Nanobody mutations against a ribbon-helix-helix domain-containing protein

A tryptophan, the only one in this ribbon-helix-helix domain-containing protein, lay in the binding site, where a strand flanked by arginines ran beside two helices.

Target: MRTQRKRSLSIAGHRTSVSLEEPFWTGLREIAAERNLPLTALIAEIDLARAEDNLSSALRLHVLAHYRAMAGRSA

Starting nanobody: EVQLVESGGGLVQPGGSLTLSCAASGFTFSPYFMAWYRQAPGKKRELVAGIFTDGKTMYADSVKGRFTISRDNAKNSVYLQMNSLRAEDTAVYYCAAFLEDDDDDREIERYWGQGTLVTVSS

Backbone model:
């Protein structure tokens, strides 16, 4: 059973792809909604700010950091 | 070839006003969320204002009441009216386009402009 979903991303006409497990896609959509942004805008901000070469990893880490901060601050 | 070209930047005194323009070419931008971002020296690029395909707007708290975003889909253009400018508004301002519909089967599309400098100084 496949647990990742691949999405194509176009940056100034150059294509790349991102593969994430569905819970991470769900987390990204939730974060985008909370910030009142389209998913595409959130991904662009993360891509622009990332120090990592791997965008999929940067996206997973963003989702993890978001929910860890909520748990630590909400406690 | 897709291009976003910002214009209208310059030097302005505190309390002054500027209007930034962004002209899109190579695509019809009506299905895109259009936004202005800015980057001050030594800081990360931050969202300033956005306008959805249905005309709803959003603003960073630091600019609410002072800045107004608008779009003209017939001219493939987006505008940022900046009033009551302050020194902390000094930055390079970037126009951006993000495809609003993120259906699972669609390519995630985004574009950035090259930026226009706004300097607020006495």
């Amino acid at each position: 059973m496949r647990t990742q979903r691949k999405r194509s991303l176009s940056i100034a006409g150059h294509r790349t792809s991102v593969s994430l497990e569905e819970p991470f896609w769900t987390g990204l959509r939730e974060i985008a909604a909370e910030r009142n942004l389209p998913l595409t805008a959130l991904i662009a901000e993360i891509d622009l700010a990332r120090a990592e070469d791997n965008l999929s990893s940067a996206l997973r880490l963003h989702v993890l950091a978001h929910y860890r901060a909520m748990a630590g601050r909400s406690a | 070839e897709v291009q976003l070209v910002e214009s209208g930047g310059g030097l302005v005194q505190p309390g002054g006003s500027l209007t930034l323009s962004c002209a899109a070419s190579g695509f019809t931008f009506s299905p895109y969320f259009m936004a202005w971002y800015r980057q001050a020296p030594g800081k990360k690029r931050e969202l300033v204002a956005g306008i959805f395909t249905d005309g709803k707007t959003m603003y960073a708290d630091s600019v609410k009441g002072r800045f107004t975003i608008s779009r003209d889909n017939a001219k493939n253009s987006v505008y940022l009216q900046m009033n009551s400018l302050r020194a902390e508004d000094t930055a390079v301002y970037y126009c951006a386009a993000f495809l609003e519909d993120d259906d699972d089967d669609r390519e995630i599309e985004r574009y950035w402009g090259q930026g226009t400098l706004v300097t607020v100084s006495s």

All structures and effects on binding were computed rather than measured, with each verdict reflecting how a predicted interface was rated. Residues are numbered sequentially along each chain, not by an antibody scheme.

In the starting model, the nanobody's CDR3 paired with the target's strand and presented aspartates to target R5, R7 and R29. CDR1 and CDR2 covered the target's N36–P38 loop, while framework residues met the helix after it. All mutations were in the nanobody, and each mutant was compared with its parent, the best design up to that point.

F33L in CDR1 with E109L in CDR3 underperformed in silico. F33 had rested against target L37, P38 and A41, whereas E109 had only grazed the target. The mutant could not be placed reliably, so loss of the ring was only a possible cause.

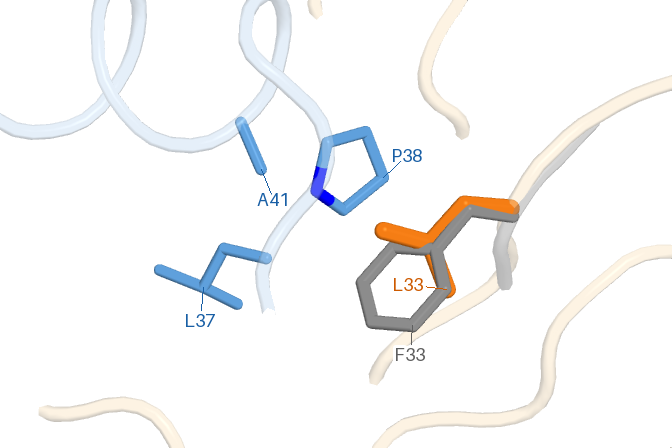
F33L laid onto the parent's pose, with the old side chain gray, the new one orange and target L37, P38 and A41 blue. Only one of the repeated predictions is pictured each time, with dashes for its possible hydrogen bonds; only those that persist from model to model count as bonds in the text.

Combining F52L in CDR2 with I108D in CDR3 was predicted to be harmful. F52 had covered target N36 and P38, and I108 had sat among target R7, L9, W25 and T40. No dependable pose emerged, though a carboxylate would probably suit that largely nonpolar pocket poorly.

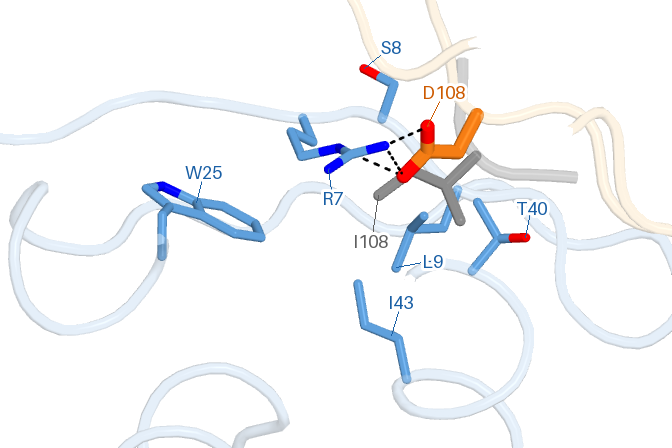
I108D with target R7, L9, W25 and T40.

With I108D and R110E, both in CDR3, the modelled interface deteriorated. Both original residues had made backbone hydrogen bonds to the target's strand, and R110 had formed a salt bridge with target D47. Acids might have disturbed both packing and charge pairing, but the mutant's placement was uncertain.

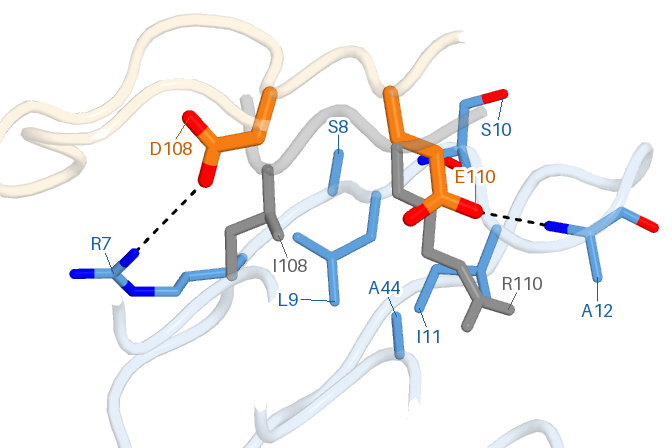
I108D and R110E along target residues R7 to A12.

The CDR3 pair E107I and R110W far outperformed the parent in silico. W110 gave up the salt bridge but spread across target I11, T40, I43, A44 and D47, and added a backbone hydrogen bond to target A12. I107 held none of the glutamate's strand contacts steadily in this model, and binder D102 also disengaged. The indole plausibly filled the space between strand and helix, although this mutant could not separate the two mutations. Both were carried forward.

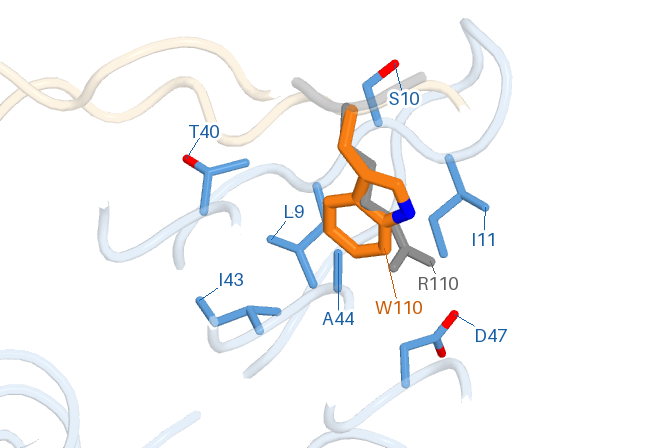
R110W among target I11, T40, I43, A44 and D47.

R106F in CDR3 together with W110M was predicted to be very harmful. Position 106 was peripheral with either side chain. M110 preserved the backbone bonds but no longer reached target T40 or D47, suggesting that a flexible hydrophobic chain could not replace a broad ring.

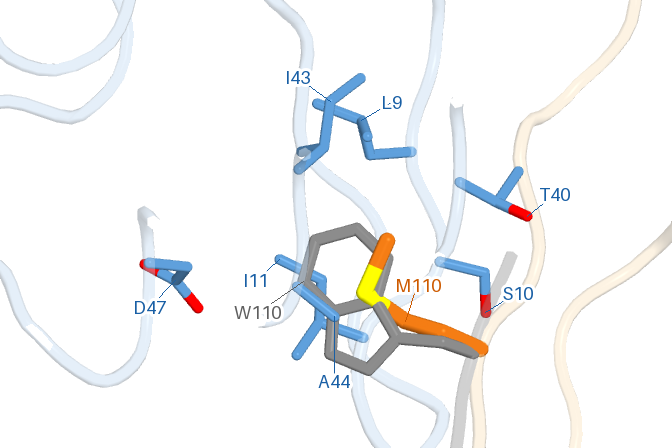
W110M with target I11, T40, I43 and A44.

The modelled interface deteriorated sharply with D105Q in CDR3 and W110N. Position 105 stayed at the fringe, while the small, polar N110 only skimmed the target and lost the backbone pairing. Neighbouring binder Y111 also left target A12 and G13, consistent with this end of CDR3 loosening.

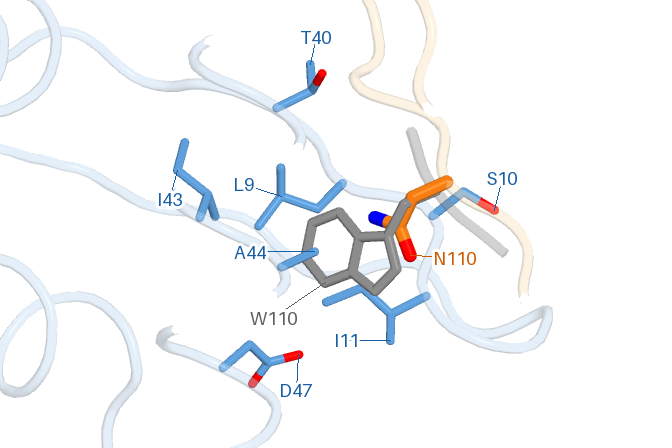
W110N near target S10, I11 and A44.

F33A on its own underperformed in silico. Where the phenyl ring had spanned target L37, P38 and A41, alanine merely brushed P38, and binder F52 lost touch with target N36. A methyl group was apparently too small to cover this patch.

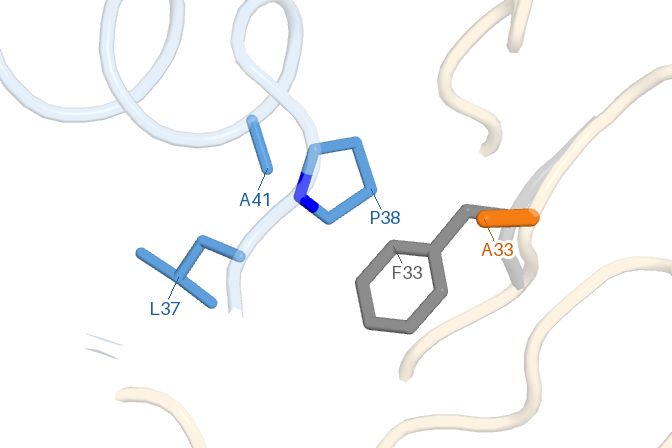
F33A facing target L37, P38 and A41.

D104Q with R106E, both in CDR3, was predicted to be harmless but no improvement, and the parent was retained. Both original residues had only marginal contacts in this parent. Q104 made no lasting contact, and E106 bonded to target S8 through its backbone, which requires no particular side chain.

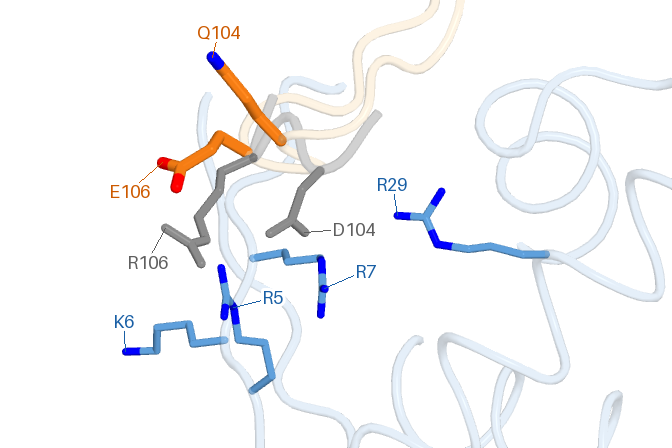
D104Q and R106E near target R5, K6, R7 and R29.

L99D, early in CDR3, was predicted to be helpful and became part of the parent. Its own contact, a backbone hydrogen bond to target T40, was unchanged. Further along the loop, D102 met target L39, and D103 and R106 gained backbone hydrogen bonds to target R7. Aspartate may therefore have acted indirectly, favoring a loop shape that fitted this basic region.

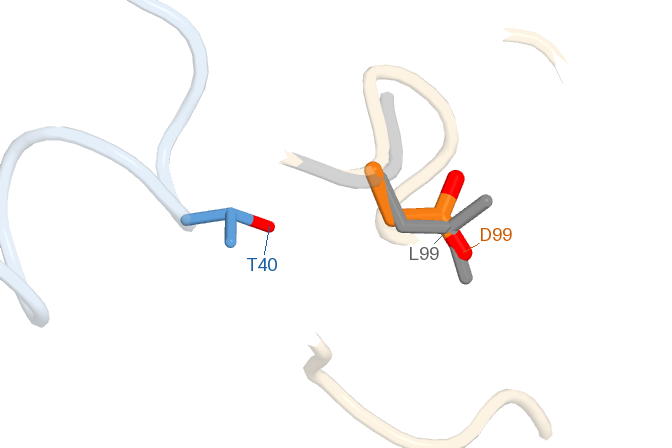
L99D beside target T40.

The mutant carrying D99H and D103E underperformed in silico. H99 still bonded to target T40, but E103 let go of target R7, and binder D104 lost its links to target R5 and R7. Either mutation could have unsettled the acidic loop, even though D103E preserved the charge.

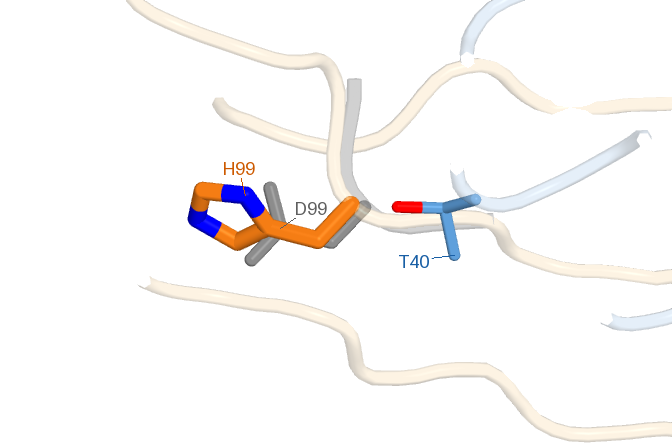
D99H beside target T40.

With F33I, the modelled interface deteriorated. Isoleucine retained contact with target P38 but missed L37 and A41. Taken with the alanine result, this suggested that the patch called for the reach and flat face of phenylalanine as well as its hydrophobicity.

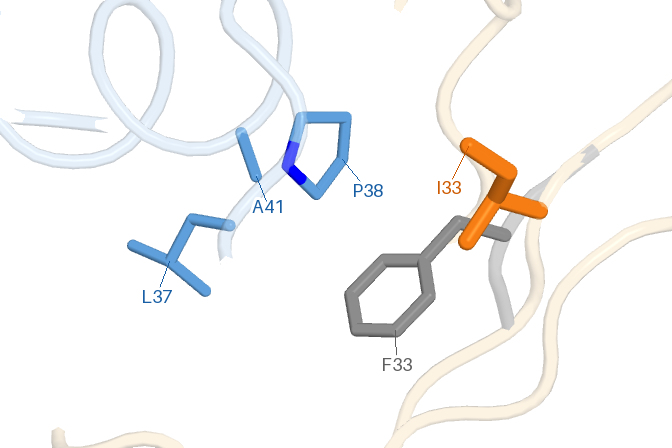
F33I facing target L37, P38 and A41.

D103L with D104S was predicted to be harmful. In this parent, D104 formed salt bridges with target R5, R7 and R29, whereas serine kept only a backbone hydrogen bond to R7. L103 lost its own bond to that arginine. Lost charge pairing was a reasonable explanation, and the earlier tolerance of D104Q may have reflected a parent in which D104 was scarcely engaged.

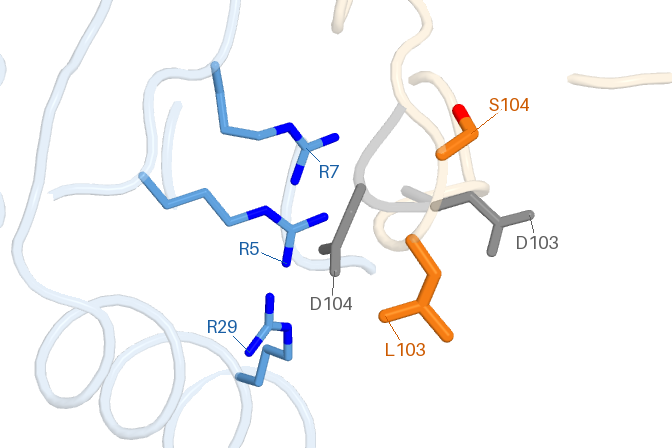
D103L and D104S with target R5, R7 and R29.

F33R combined with Y111R in CDR3 underperformed by a wide margin in silico. The two rings had lain against the target's L37, P38 and A41 patch and its A12, respectively. Charged side chains probably matched these nonpolar surfaces poorly, but there was no trustworthy pose to confirm it.

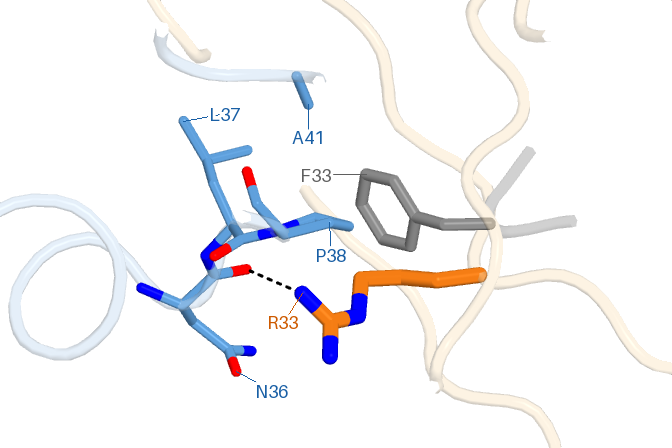
F33R with target N36, L37, P38 and A41.

The modelled interface improved with M58T in CDR2 and I108L, and both were kept. T58 exchanged methionine's contact with target L37 for a hydrogen bond to the backbone of target N36, while binder F52 picked up L37. L108 maintained the strand pairing and the contact with target W25, touching target L39 in place of I43. Either the new polar bond or the altered pocket fit could have been responsible.

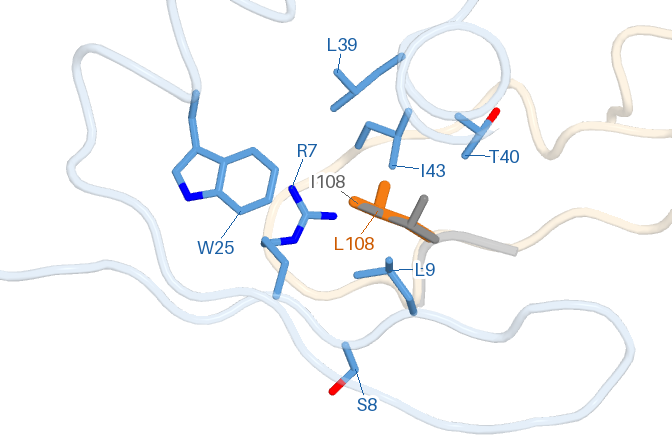
I108L among target L9, W25, L39, T40 and I43.

F98V and D102E, both in CDR3, were together predicted to be harmful. The smaller V98 held target T40 and A41 but fell short of A44. E102 stayed by target L39 but lost the aspartate's bonds to target R7 and R29. Reduced helix coverage and poorer charge pairing may both have contributed.

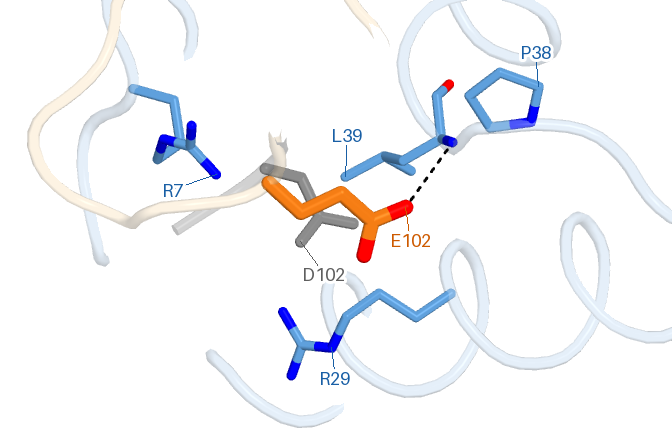
D102E near target R7, R29, P38 and L39.

W110R, a return to the starting residue, greatly underperformed in silico. Arginine kept the backbone bonds and restored the salt bridge with target D47, yet lost target L9 and I43, while binder L108 parted from target W25. This single mutation isolated the tryptophan's value and implied that filling the groove mattered more than pairing charges.

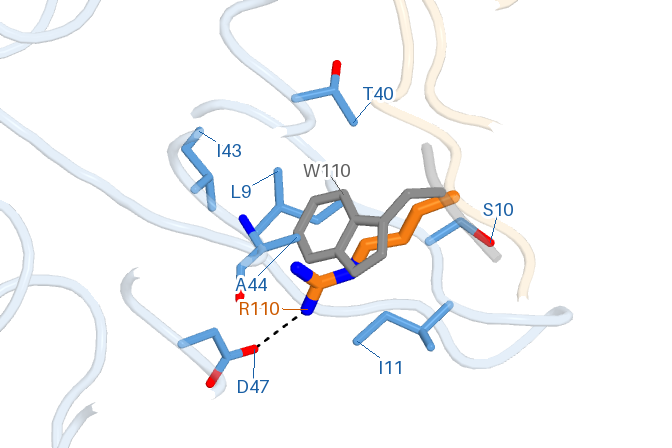
W110R among target L9, I11, I43 and D47.

T58S left the modelled interface about as good as before, so the parent stayed. Serine made only glancing contact with target N36 and lacked threonine's hydrogen bond, which suggested that this bond contributed little.

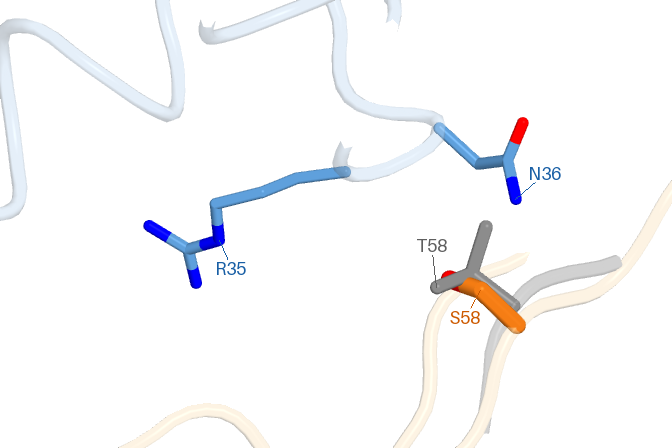
T58S beside target R35 and N36.

Pairing F52L with W110E was predicted to be severely harmful. L52 lost target L37 and P38. E110 retained its backbone bonds and touched target I11 but left the helix, where target D47 may have repelled it. Framework Y37 also lost its hydrogen bond to target E45, hinting at a wider shift.

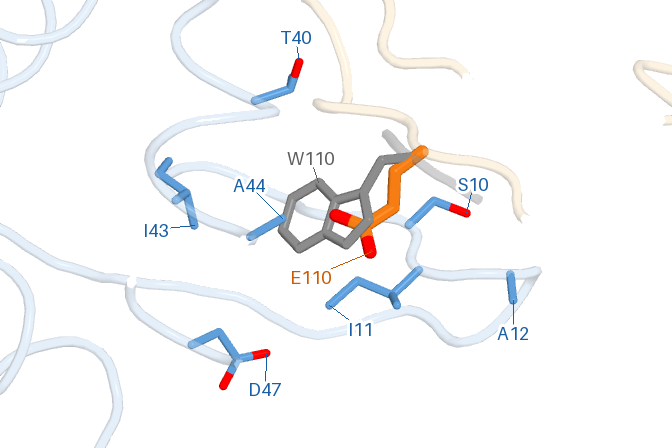
W110E with target I11, I43, A44 and D47.

With F98Q alone, the modelled interface deteriorated greatly. Phenylalanine had covered target T40, A41 and A44, but glutamine reached only A41, and binder L108 lost target W25 and T40. The ring seemed both to cover the helix and to support the packing nearby.

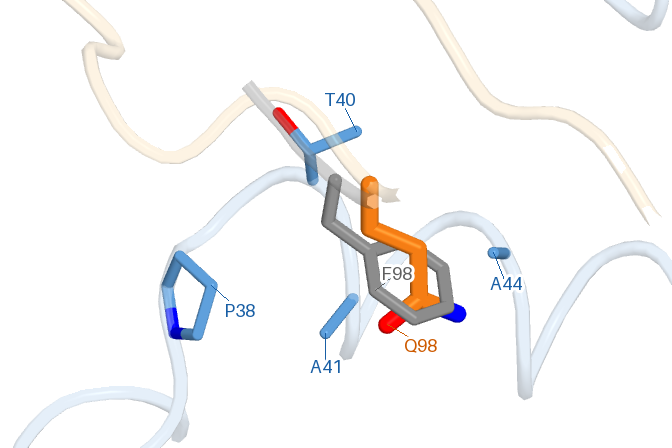
F98Q facing target P38, T40, A41 and A44.

The best design overall carried M58T, L99D, E107I, I108L and R110W. It far outperformed the starting nanobody in silico, and its interface was predicted with confidence.

Final nanobody: EVQLVESGGGLVQPGGSLTLSCAASGFTFSPYFMAWYRQAPGKKRELVAGIFTDGKTTYADSVKGRFTISRDNAKNSVYLQMNSLRAEDTAVYYCAAFDEDDDDDRILEWYWGQGTLVTVSS

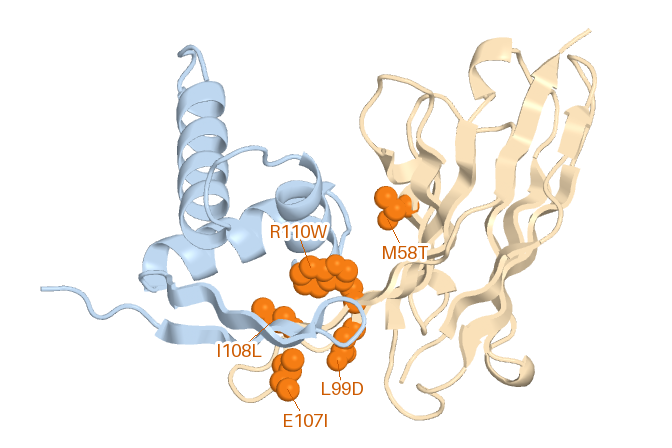
The final complex, with the target pale blue, the nanobody pale orange and side chains that differ from the start as orange spheres.

The predictions favored a binder whose CDR3 paired backbone to backbone with target S8, S10 and A12 while filling the space between strand and helices with nonpolar side chains. Binder W110 and F98 had the strongest support, since replacing either alone carried a large predicted cost. Phenylalanine was also preferred at binder position 33, over target L37, P38 and A41. Evidence for leucine or isoleucine at 108, against target W25, and for a ring at 52 came only from paired mutations.

Around that core, the models favored aspartate at binder position 99 and, less certainly, at 102 to 104 facing the target's arginines, while 58 accepted threonine or serine. They argued against shrinking the aromatic residues, placing charges on the nonpolar patches, or trading the tryptophan's packing for a salt bridge.